# Side-chain changes in an antibody against a GIY-YIG nuclease family protein

The target is a GIY-YIG nuclease family protein from Alphaproteobacteria. The site spans a stretch of beta strands, an alanine-rich loop and neighbouring helices, mixing small nonpolar side chains with charged ones.

Target sequence: MPREARKAAVNAYKDRAVEAGIYAIRCAATGETWVGGAPDLPAIRNRLWFTLRLGTNTHRTLQDAWNRHGADAFAFEIVERLDEEASGYVRDRAMREHLTRWADRLGAVRI

The binder is an antibody Fv, starting from: VH: QVQLVQSGAEVKKPGSSVKVSCKASGGTFSNYNIHWVRQAPGQGLEWIGRIFPPKDIPNYNQKFKGRATITADKSTSTAYMELSSLRSEDTAVYYCARGDFILKAAFAYWGQGTLVTVSS VL: QIQLTQSPSSLSASVGDRVTITCSASSSGIRFYWYQQKPGKAPKAWIYYADMLESGVPSRFSGSGSGTDYTLTISSLQPEDFATYYCQQQKGTLSTFGGGTKVEIK

Predicted complex (target, then binder):
Amino acid sequence: MPREARKAAVNAYKDRAVEAGIYAIRCAATGETWVGGAPDLPAIRNRLWFTLRLGTNTHRTLQDAWNRHGADAFAFEIVERLDEEASGYVRDRAMREHLTRWADRLGAVRI
Amino acid sequence: QVQLVQSGAEVKKPGSSVKVSCKASGGTFSNYNIHWVRQAPGQGLEWIGRIFPPKDIPNYNQKFKGRATITADKSTSTAYMELSSLRSEDTAVYYCARGDFILKAAFAYWGQGTLVTVSS
Amino acid sequence: QIQLTQSPSSLSASVGDRVTITCSASSSGIRFYWYQQKPGKAPKAWIYYADMLESGVPSRFSGSGSGTDYTLTISSLQPEDFATYYCQQQKGTLSTFGGGTKVEIK
């Protein structure tokens, strides 16, 4: 990797935005879908995949499906990013309202 | 670009079987469900079944259980639907379809259709 | 299996009319979709997740509904909207289509 390209890649990572929002997880083998909200969407994906791979994820139906069907059947998608930098109260209320709507749209289990 | 290319039209006699192929190109075959849908002349869409190729486990509309067999060959990126004990009411255009991304699961990509005519 | 009852089976309307198509599911907890099909062509995905337009779908189209009752609306019908529209549900590994609504322009 050329020195300029490597330096640019490091700087881009340091400057990345942390975004709150709604995510979905789907098992393609069964059609099962889970939806949740998180203050840091990249971080939640990493935590979910890590805990699912270890067998220690606390969302029982999700972990059971992962154990049965394996990682290759699962996808993660950000379905909405929240634009607001609101306080915890306002953000949490917006998150819950949006999560309810997405759970309905996707026929998903809330996690 | 994702493309689904189906085998050619077939004319069959009642009581026989037909096997339609659907070759996927321009994308990843693994990790996507392939669905089969038919449409009789002048009629609506009817879902036959699907397969998830990595698990090689098909699921069927109850109407077609016992007559339809859906399979996939990952090495050739091809799905197949076989319908046995054909009757005249099985005359239809048969489509394969898949989504443009696993989570959306909308049938965004359709094959060109395969006309199967069942006549004596 | 979940049945979809789509209504009306056909309709005829003038350019500029507001058109409403309904689809009722026998059970809730479904993912819901609309398709447009023109004669001699494969169906096109039109609306996904009940109310989200596919790329290239004109803004005069809208979807609404949840649970068991869903609606597709065309706010001002255009000549190119002459087609048959199908609702579809997906739940688990299974799917069904509604019977279709043929929209004819007077």
């Amino acid at each position: 990797m050329p020195r300029e390209a490597r330096k640019a890649a490091v700087n881009a990572y340091k400057d990345r935005a942390v975004e709150a929002g709604i995510y979905a997880i789907r098992c393609a083998a069964t059609g099962e879908t889970w939806v949740g909200g998180a203050p840091d969407l990249p971080a939640i994906r990493n935590r979910l995949w890590f805990t699912l791979r270890l067998g220690t994820n606390t969302h029982r139906t999700l972990q059971d499906a992962w154990n049965r069907h394996g990682a290759d059947a699962f996808a993660f998608e950000i379905v909405e990013r929240l634009d607001e930098e609101a306080s915890g109260y306002v953000r949490d209320r917006a998150m819950r309202e949006h999560l309810t709507r997405w759970a309905d749209r996707l026929g998903a289990v809330r996690i | 670009q994702v493309q689904l290319v189906q085998s050619g039209a077939e004319v069959k006699k009642p009581g026989s079987s037909v096997k339609v192929s659907c070759k996927a190109s321009g994308g990843t075959f693994s990790n996507y469900n392939i669905h089969w849908v038919r449409q009789a002349p002048g009629q609506g869409l009817e879902w036959i079944g699907r397969i998830f190729p990595p698990k090689d486990i098909p699921n069927y509309n109850q109407k077609f259980k016992g007559r339809a067999t859906i399979t996939a060959d990952k090495s050739t990126s091809t799905a197949y639907m076989e319908l046995s004990s054909l009757r005249s009411e099985d005359t239809a255009v048969y489509y394969c379809a898949r989504g443009d991304f696993i989570l959306k699961a909308a049938f965004a990509y359709w094959g060109q259709g395969t006309l199967v005519t069942v006549s004596s | 299996q979940i049945q979809l009852t789509q209504s009306p089976s056909s309709l005829s309307a003038s350019v500029g009319d507001r058109v409403t198509i309904t689809c009722s599911a026998s059970s809730s907890g479904i993912r819901f979709y609309w398709y447009q099909q023109k004669p001699g062509k494969a169906p096109k995905a039109w609306i996904y997740y009940a109310d989200m337009l596919e790329s290239g779908v004109p803004s005069r189209f809208s979807g609404s509904g949840s649970g068991t009752d869903y609606t597709l609306t065309i706010s001002s019908l255009q000549p190119e909207d002459f087609a048959t529209y199908y609702c579809q549900q997906q739940k688990g590994t299974l799917s069904t289509f509604g019977g279709g609504t043929k929209v004819e322009i007077k």

Residues are numbered sequentially along each chain, not by an antibody scheme. All structures and effects here are computed predictions, with no experimental test behind them. Each round is compared with the baseline, the best design up to that point.

1. Light Gly29Thr/Ile30Glu has a negative predicted effect. Both CDR-L1 residues sit at the rim of the interface, where Gly29 grazes target Gly107 and Ile30 brushes target Asp104, Arg105 and Gly107. The variant cannot be placed reliably on the target, and such faint contacts do little to explain why.

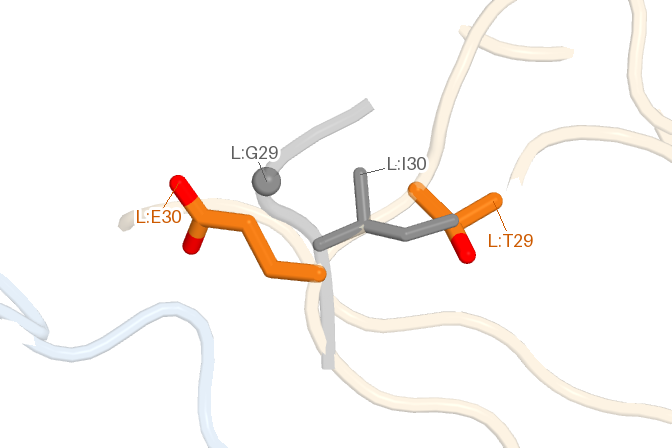
Light Gly29Thr/Ile30Glu, with old side chains in gray and new ones in orange; target residues, blue in close-ups, are too distant to appear here. The close-ups each come from a single predicted structure, whose polar contacts are dashed; the description keeps to bonds found in a majority of the models.

2. For light Tyr49Trp/Asp51Thr, the predicted effect is negative. In the baseline's CDR-L2, Tyr49 rests against target Trp102 and Leu106, while Asp51 forms a salt bridge with target Arg105. No dependable pose emerges for the variant. Threonine cannot supply the charge and tryptophan may crowd the helix, so either change could be responsible.

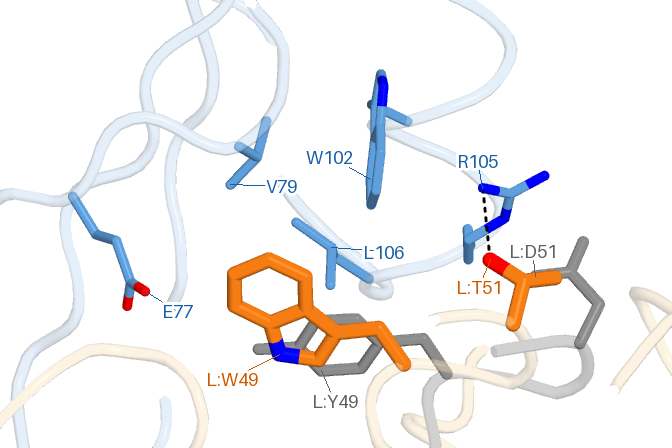
Light Tyr49Trp/Asp51Thr beside target Glu77, Val79, Trp102, Arg105 and Leu106.

3. Heavy Asn33Ala/Lys55Tyr comes out negative in the prediction. Asn33, in CDR-H1, hydrogen bonds to the backbone of target Ala28. Lys55, in CDR-H2, lies against target His69 and bonds to its backbone. Alanine has no polar side chain and tyrosine is stiffer than lysine, so both bonds may be lost, though the variant's placement is uncertain.

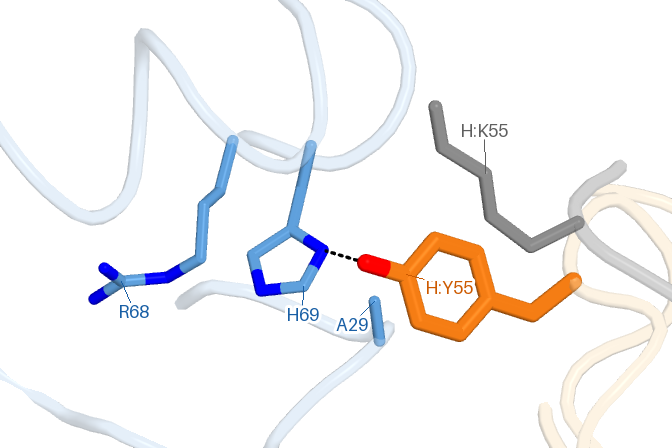
Heavy Lys55Tyr with target Ala29, Arg68 and His69.

4. With heavy Phe52Pro/light Thr93Ala, the predicted effect is strongly negative. Heavy Phe52 covers target Ala28, Ala29 and Ala73, and light Thr93 meets target Thr30 on the alanine-rich loop. No trustworthy pose results. Both changes plausibly strip packing from this loop, and proline may also distort the CDR-H2 backbone.

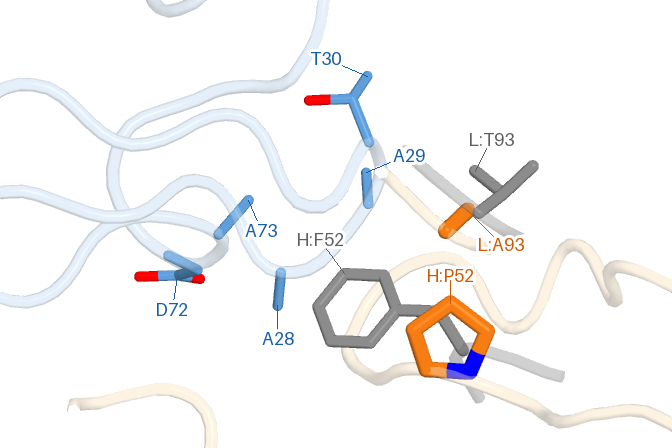
Heavy Phe52Pro/light Thr93Ala near target Ala28, Ala29, Thr30, Asp72 and Ala73.

5. Heavy Asn31Ser/light Tyr49His gives a negative predicted effect. Heavy Asn31 only skims target Ala28 and Asp72, whereas light Tyr49 sits against target Trp102 and Leu106. The smaller, more polar histidine may cover that hydrophobic patch poorly, but the new contacts are unresolved and the serine could contribute too.

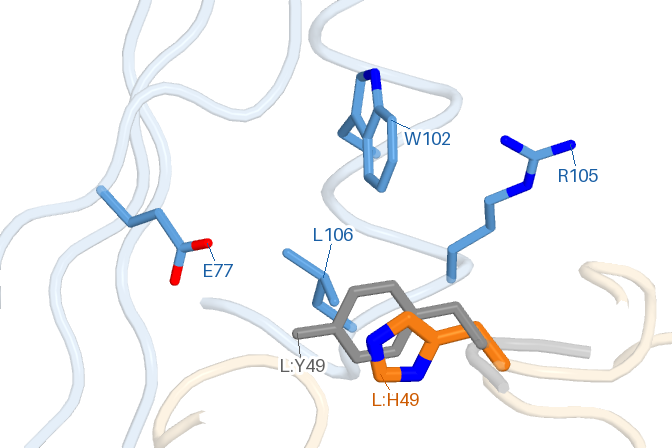
Light Tyr49His with target Glu77, Trp102, Arg105 and Leu106.

6. The predicted effect of heavy Asn33Pro/Leu103Gln is negative. Proline cannot reproduce the hydrogen bond from Asn33 to the backbone of target Ala28. In CDR-H3, Leu103 lies across target Arg26, Phe76 and Glu77, where a polar glutamine may fit less well. Without a reliable pose, both explanations remain tentative.

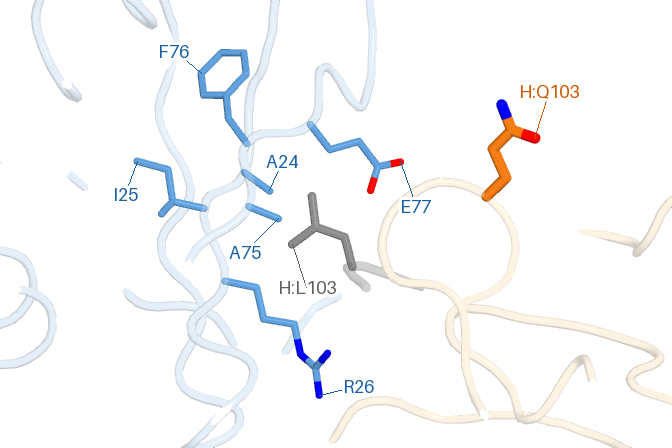
Heavy Leu103Gln laid onto the earlier design's pose, near target Arg26, Ala75, Phe76 and Glu77.

7. Light Arg31Tyr/Gln90Trp is predicted to have a negative effect. Arg31 sits near the like-charged target Arg26, but it also hydrogen bonds to target Thr33 and the Gly31 backbone and leans on target Leu106. Light Gln90 just reaches target Arg26. The variant has no convincing placement. The arginine's bonds may outweigh its charge repulsion, or the tryptophan may be too bulky.

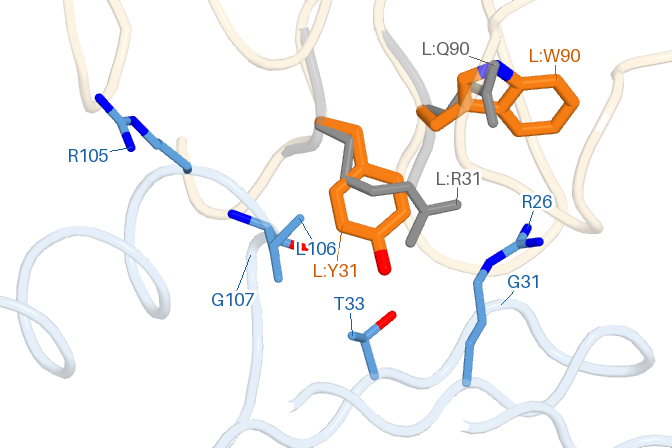
Light Arg31Tyr/Gln90Trp laid onto the earlier design's pose, near target Arg26, Gly31, Thr33 and Leu106.

8. For heavy Ile102Asn/Ala105Asn, the predicted effect is neutral, and the starting design remains the baseline. Heavy residue 102 trades packing against target Ala75 for Glu77, while heavy Asn105 meets target Arg26 more fully than alanine does. The hydrogen bond from heavy 102 to target Arg26 survives. It uses the binder's backbone, which may be why a different side chain is tolerated.

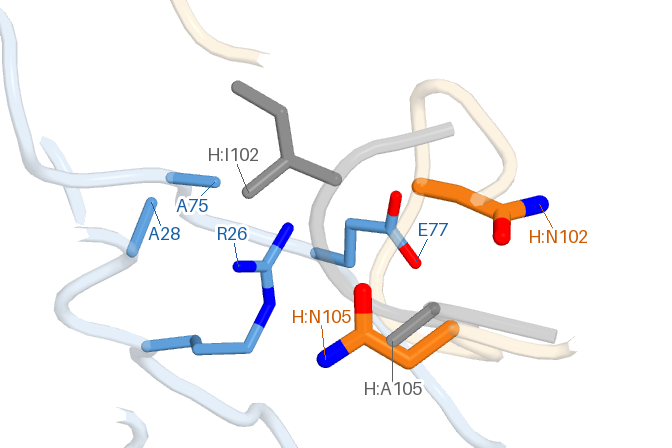
Heavy Ile102Asn/Ala105Asn with target Arg26, Ala28, Ala75 and Glu77.

9. Heavy Asn33Ile/Leu103Val has a strongly positive predicted effect and becomes the baseline. Ile33 replaces the hydrogen bond to target Ala28 with nonpolar contact. Val103 gives up target Phe76, stays against Arg26 and Glu77, and forms a backbone hydrogen bond to Glu77, as does heavy Ile102. The shorter valine may let CDR-H3 settle closer to the strand, though neither change is isolated. The gain comes despite losses elsewhere, including the bond from heavy Arg50 to the backbone of target Ala29.

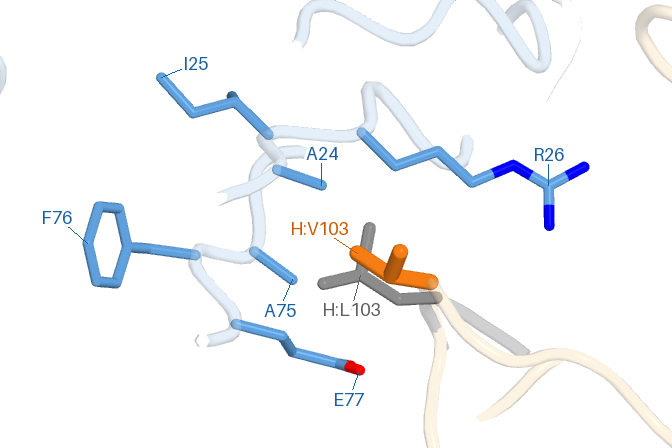
Heavy Leu103Val near target Arg26, Ala75, Phe76 and Glu77.

10. With heavy Phe52Tyr/Lys55Gln, the predicted effect is positive, and both changes carry forward. Tyr52 keeps the ring against target Ala28 and Ala73 and adds Ala29. Gln55 loses lysine's salt bridge to target Asp72, but retains the bond to the backbone of target His69 and also bonds to its side chain. An amide, able to both donate and accept hydrogen bonds, may suit this polar edge.

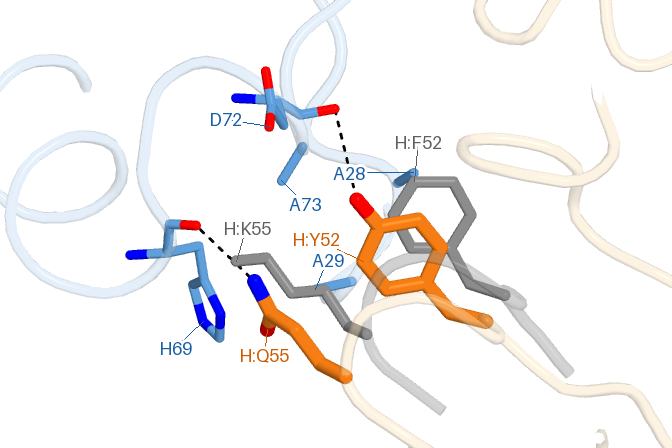
Heavy Phe52Tyr/Lys55Gln with target Ala28, Ala29, His69, Asp72 and Ala73.

11. Light Gly29Leu/Gly92Ala comes out strongly negative in the prediction. Leu29 loses glycine's glancing contact with target Gly107, while Ala92 keeps the backbone hydrogen bond to target Arg26. The whole pose shifts, however. Heavy Ile33 leaves target Ala28, heavy Tyr52 leaves target Ala29, and heavy Gln55 loses its bond to the side chain of target His69, although heavy Phe101 gains contacts. One or both glycines may permit a loop shape that larger residues disturb.

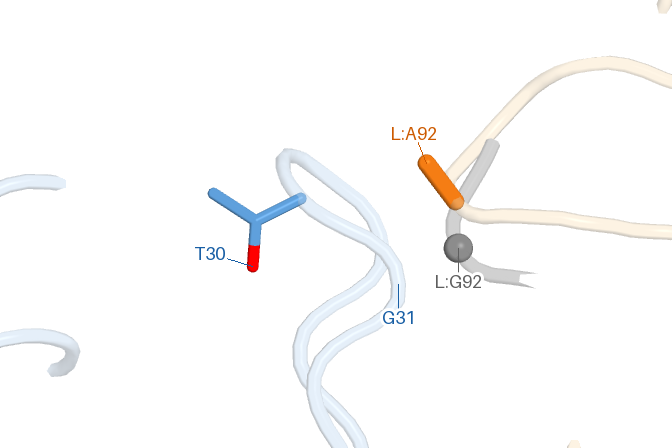
Light Gly92Ala beside target Thr30 and Gly31.

12. The predicted effect of heavy Phe101Ser/Ala105Asp is positive, making this the new baseline. Where Phe101 presses against target Glu77, Ser101 hydrogen bonds to it, and a hydroxyl is a natural partner for a carboxylate. Heavy Asp105, like the alanine, only grazes target Arg26, though their opposite charges could help at a distance. Meanwhile, heavy Gln55 gains contact with target Ala29, Asp72 and Ala73 as heavy Ile33 and Tyr52 lose some packing, so the benefit is hard to localize.

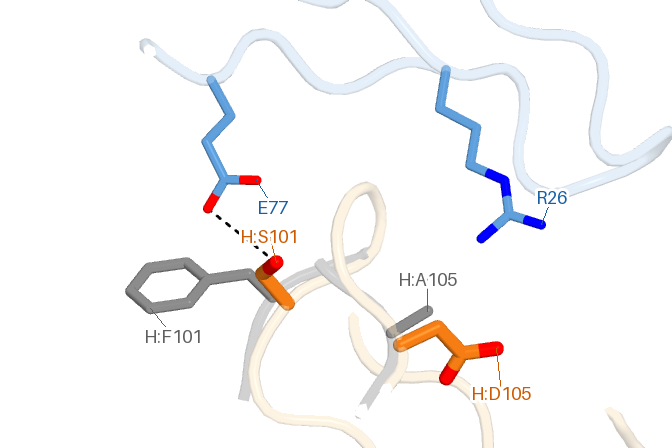
Heavy Phe101Ser/Ala105Asp with target Arg26 and Glu77.

13. Heavy Val103Ala/light Met52Arg is neutral in the prediction, so the baseline stays. Heavy Ala103 still touches target Glu77 but no longer Ala75. Light Arg52 stays against target Trp102 and exchanges contact with target Arg105 for a bond to the backbone of target Val79. Target Glu77 also switches hydrogen bond partners, from heavy Ser101 to light Tyr49. Gains and losses appear to cancel.

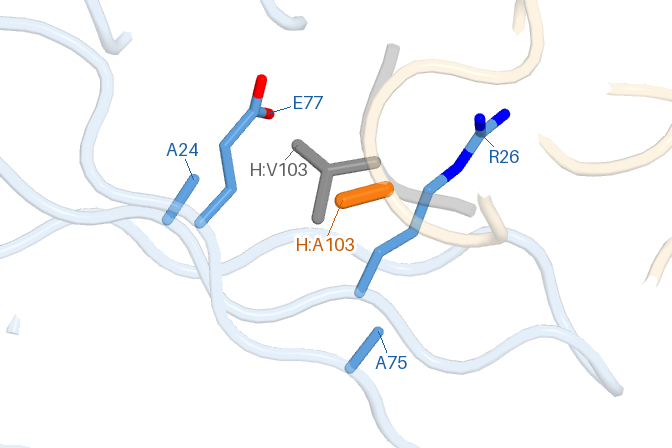
Heavy Val103Ala near target Ala24, Arg26, Ala75 and Glu77.

14. Light Met52Asn/Lys91Arg has essentially no predicted effect and is not kept. Met52 lies against target Trp102 and Arg105, whereas Asn52 scarcely reaches Trp102. Neither residue at light 91 makes a lasting target contact. Light Ala50 and Gly65 pick up contacts with target Arg105, perhaps making up for the methionine.

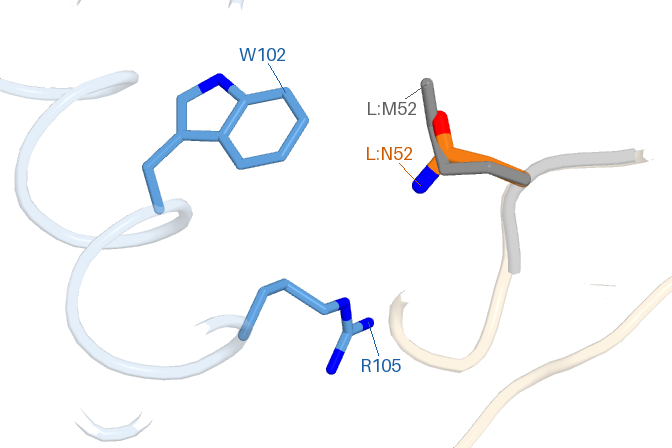
Light Met52Asn beside target Trp102 and Arg105.

15. For heavy Ser101Ile/Val103Ala, the predicted effect is negative. Ile101 loses serine's bond to target Glu77 and finds no stable contact. Heavy Ala103 leaves target Ala75, remains against Glu77 and adds a backbone bond to Arg26. The same alanine belongs to a neutral pair in round 13, which casts suspicion on isoleucine. Yet that round also loses the serine's bond, so the missing bond alone is an incomplete explanation.

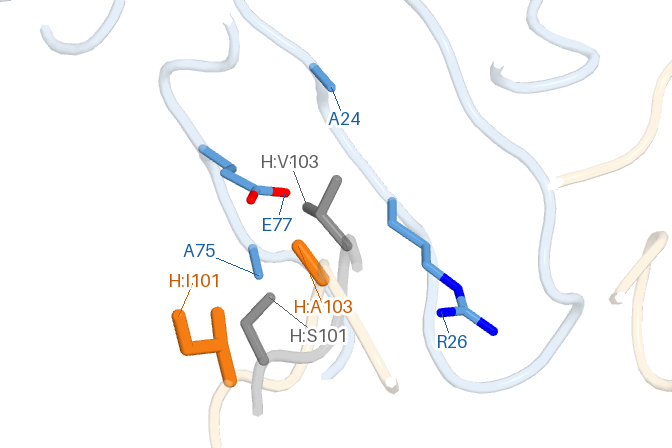
Heavy Ser101Ile/Val103Ala with target Ala24, Arg26, Ala75 and Glu77.

16. Heavy Ile102Asp/Val103Asp gives a negative predicted effect. In the baseline, Ile102 bonds through its backbone to target Arg26, and the pair covers target Arg26, Ala28, Ala75 and Glu77. The aspartates lose that bond and make only marginal contact. Carboxylates are costly to bury and may be repelled by target Glu77, even with the positive Arg26 nearby.

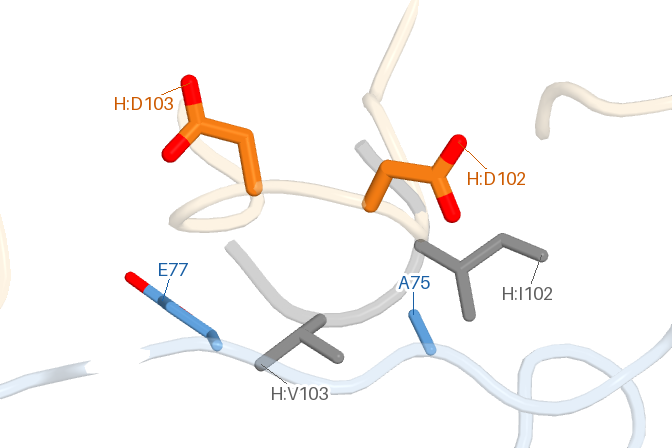
Heavy Ile102Asp/Val103Asp near target Ala75 and Glu77, with the old binder laid onto the new pose.

The best design is the baseline from round 12, which carries heavy Asn33Ile/Phe52Tyr/Lys55Gln/Phe101Ser/Leu103Val/Ala105Asp and an unchanged light chain. Relative to the start, the predicted effect is strongly positive, and the interface is modelled with confidence.

Final sequence: VH: QVQLVQSGAEVKKPGSSVKVSCKASGGTFSNYIIHWVRQAPGQGLEWIGRIYPPQDIPNYNQKFKGRATITADKSTSTAYMELSSLRSEDTAVYYCARGDSIVKDAFAYWGQGTLVTVSS VL: QIQLTQSPSSLSASVGDRVTITCSASSSGIRFYWYQQKPGKAPKAWIYYADMLESGVPSRFSGSGSGTDYTLTISSLQPEDFATYYCQQQKGTLSTFGGGTKVEIK

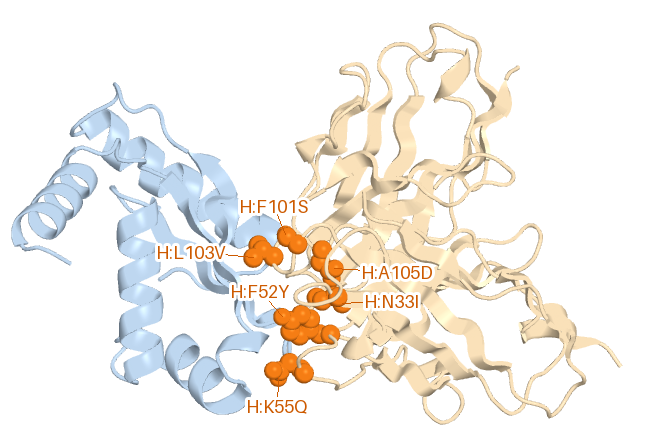
The final complex, with the target in pale blue, the binder in pale orange and side chains that differ from the start as orange spheres.

Over the target's strands, the predictions favor an uncharged CDR-H3 tip. Heavy Ile102 and Val103 cover target Arg26, Ala75 and Glu77, with a small polar serine at heavy 101 bonding to Glu77. Backbone hydrogen bonds from heavy Ile102 and light Gly92 hold target Arg26.

Around the target's alanine-rich loop, they favor an aromatic ring at heavy 52 and an amide at heavy 55 reaching target His69 and Asp72, supported by heavy Arg50 and light Thr93. Heavy Ile33 and Asp105 arrive in favorable pairs but make little direct contact in the final model.

Along the target's last helix, the favored arrangement keeps light Tyr49 against target Trp102 and Leu106, light Asp51 paired with target Arg105, and light Arg31 spanning target Thr33 and Leu106. Light 52 and 91 appear more forgiving. The predictions argue against prolines at heavy 33 and 52, acids at heavy 102 and 103, and replacing the glycines at light 29 and 92, though each caution rests on changes made in pairs.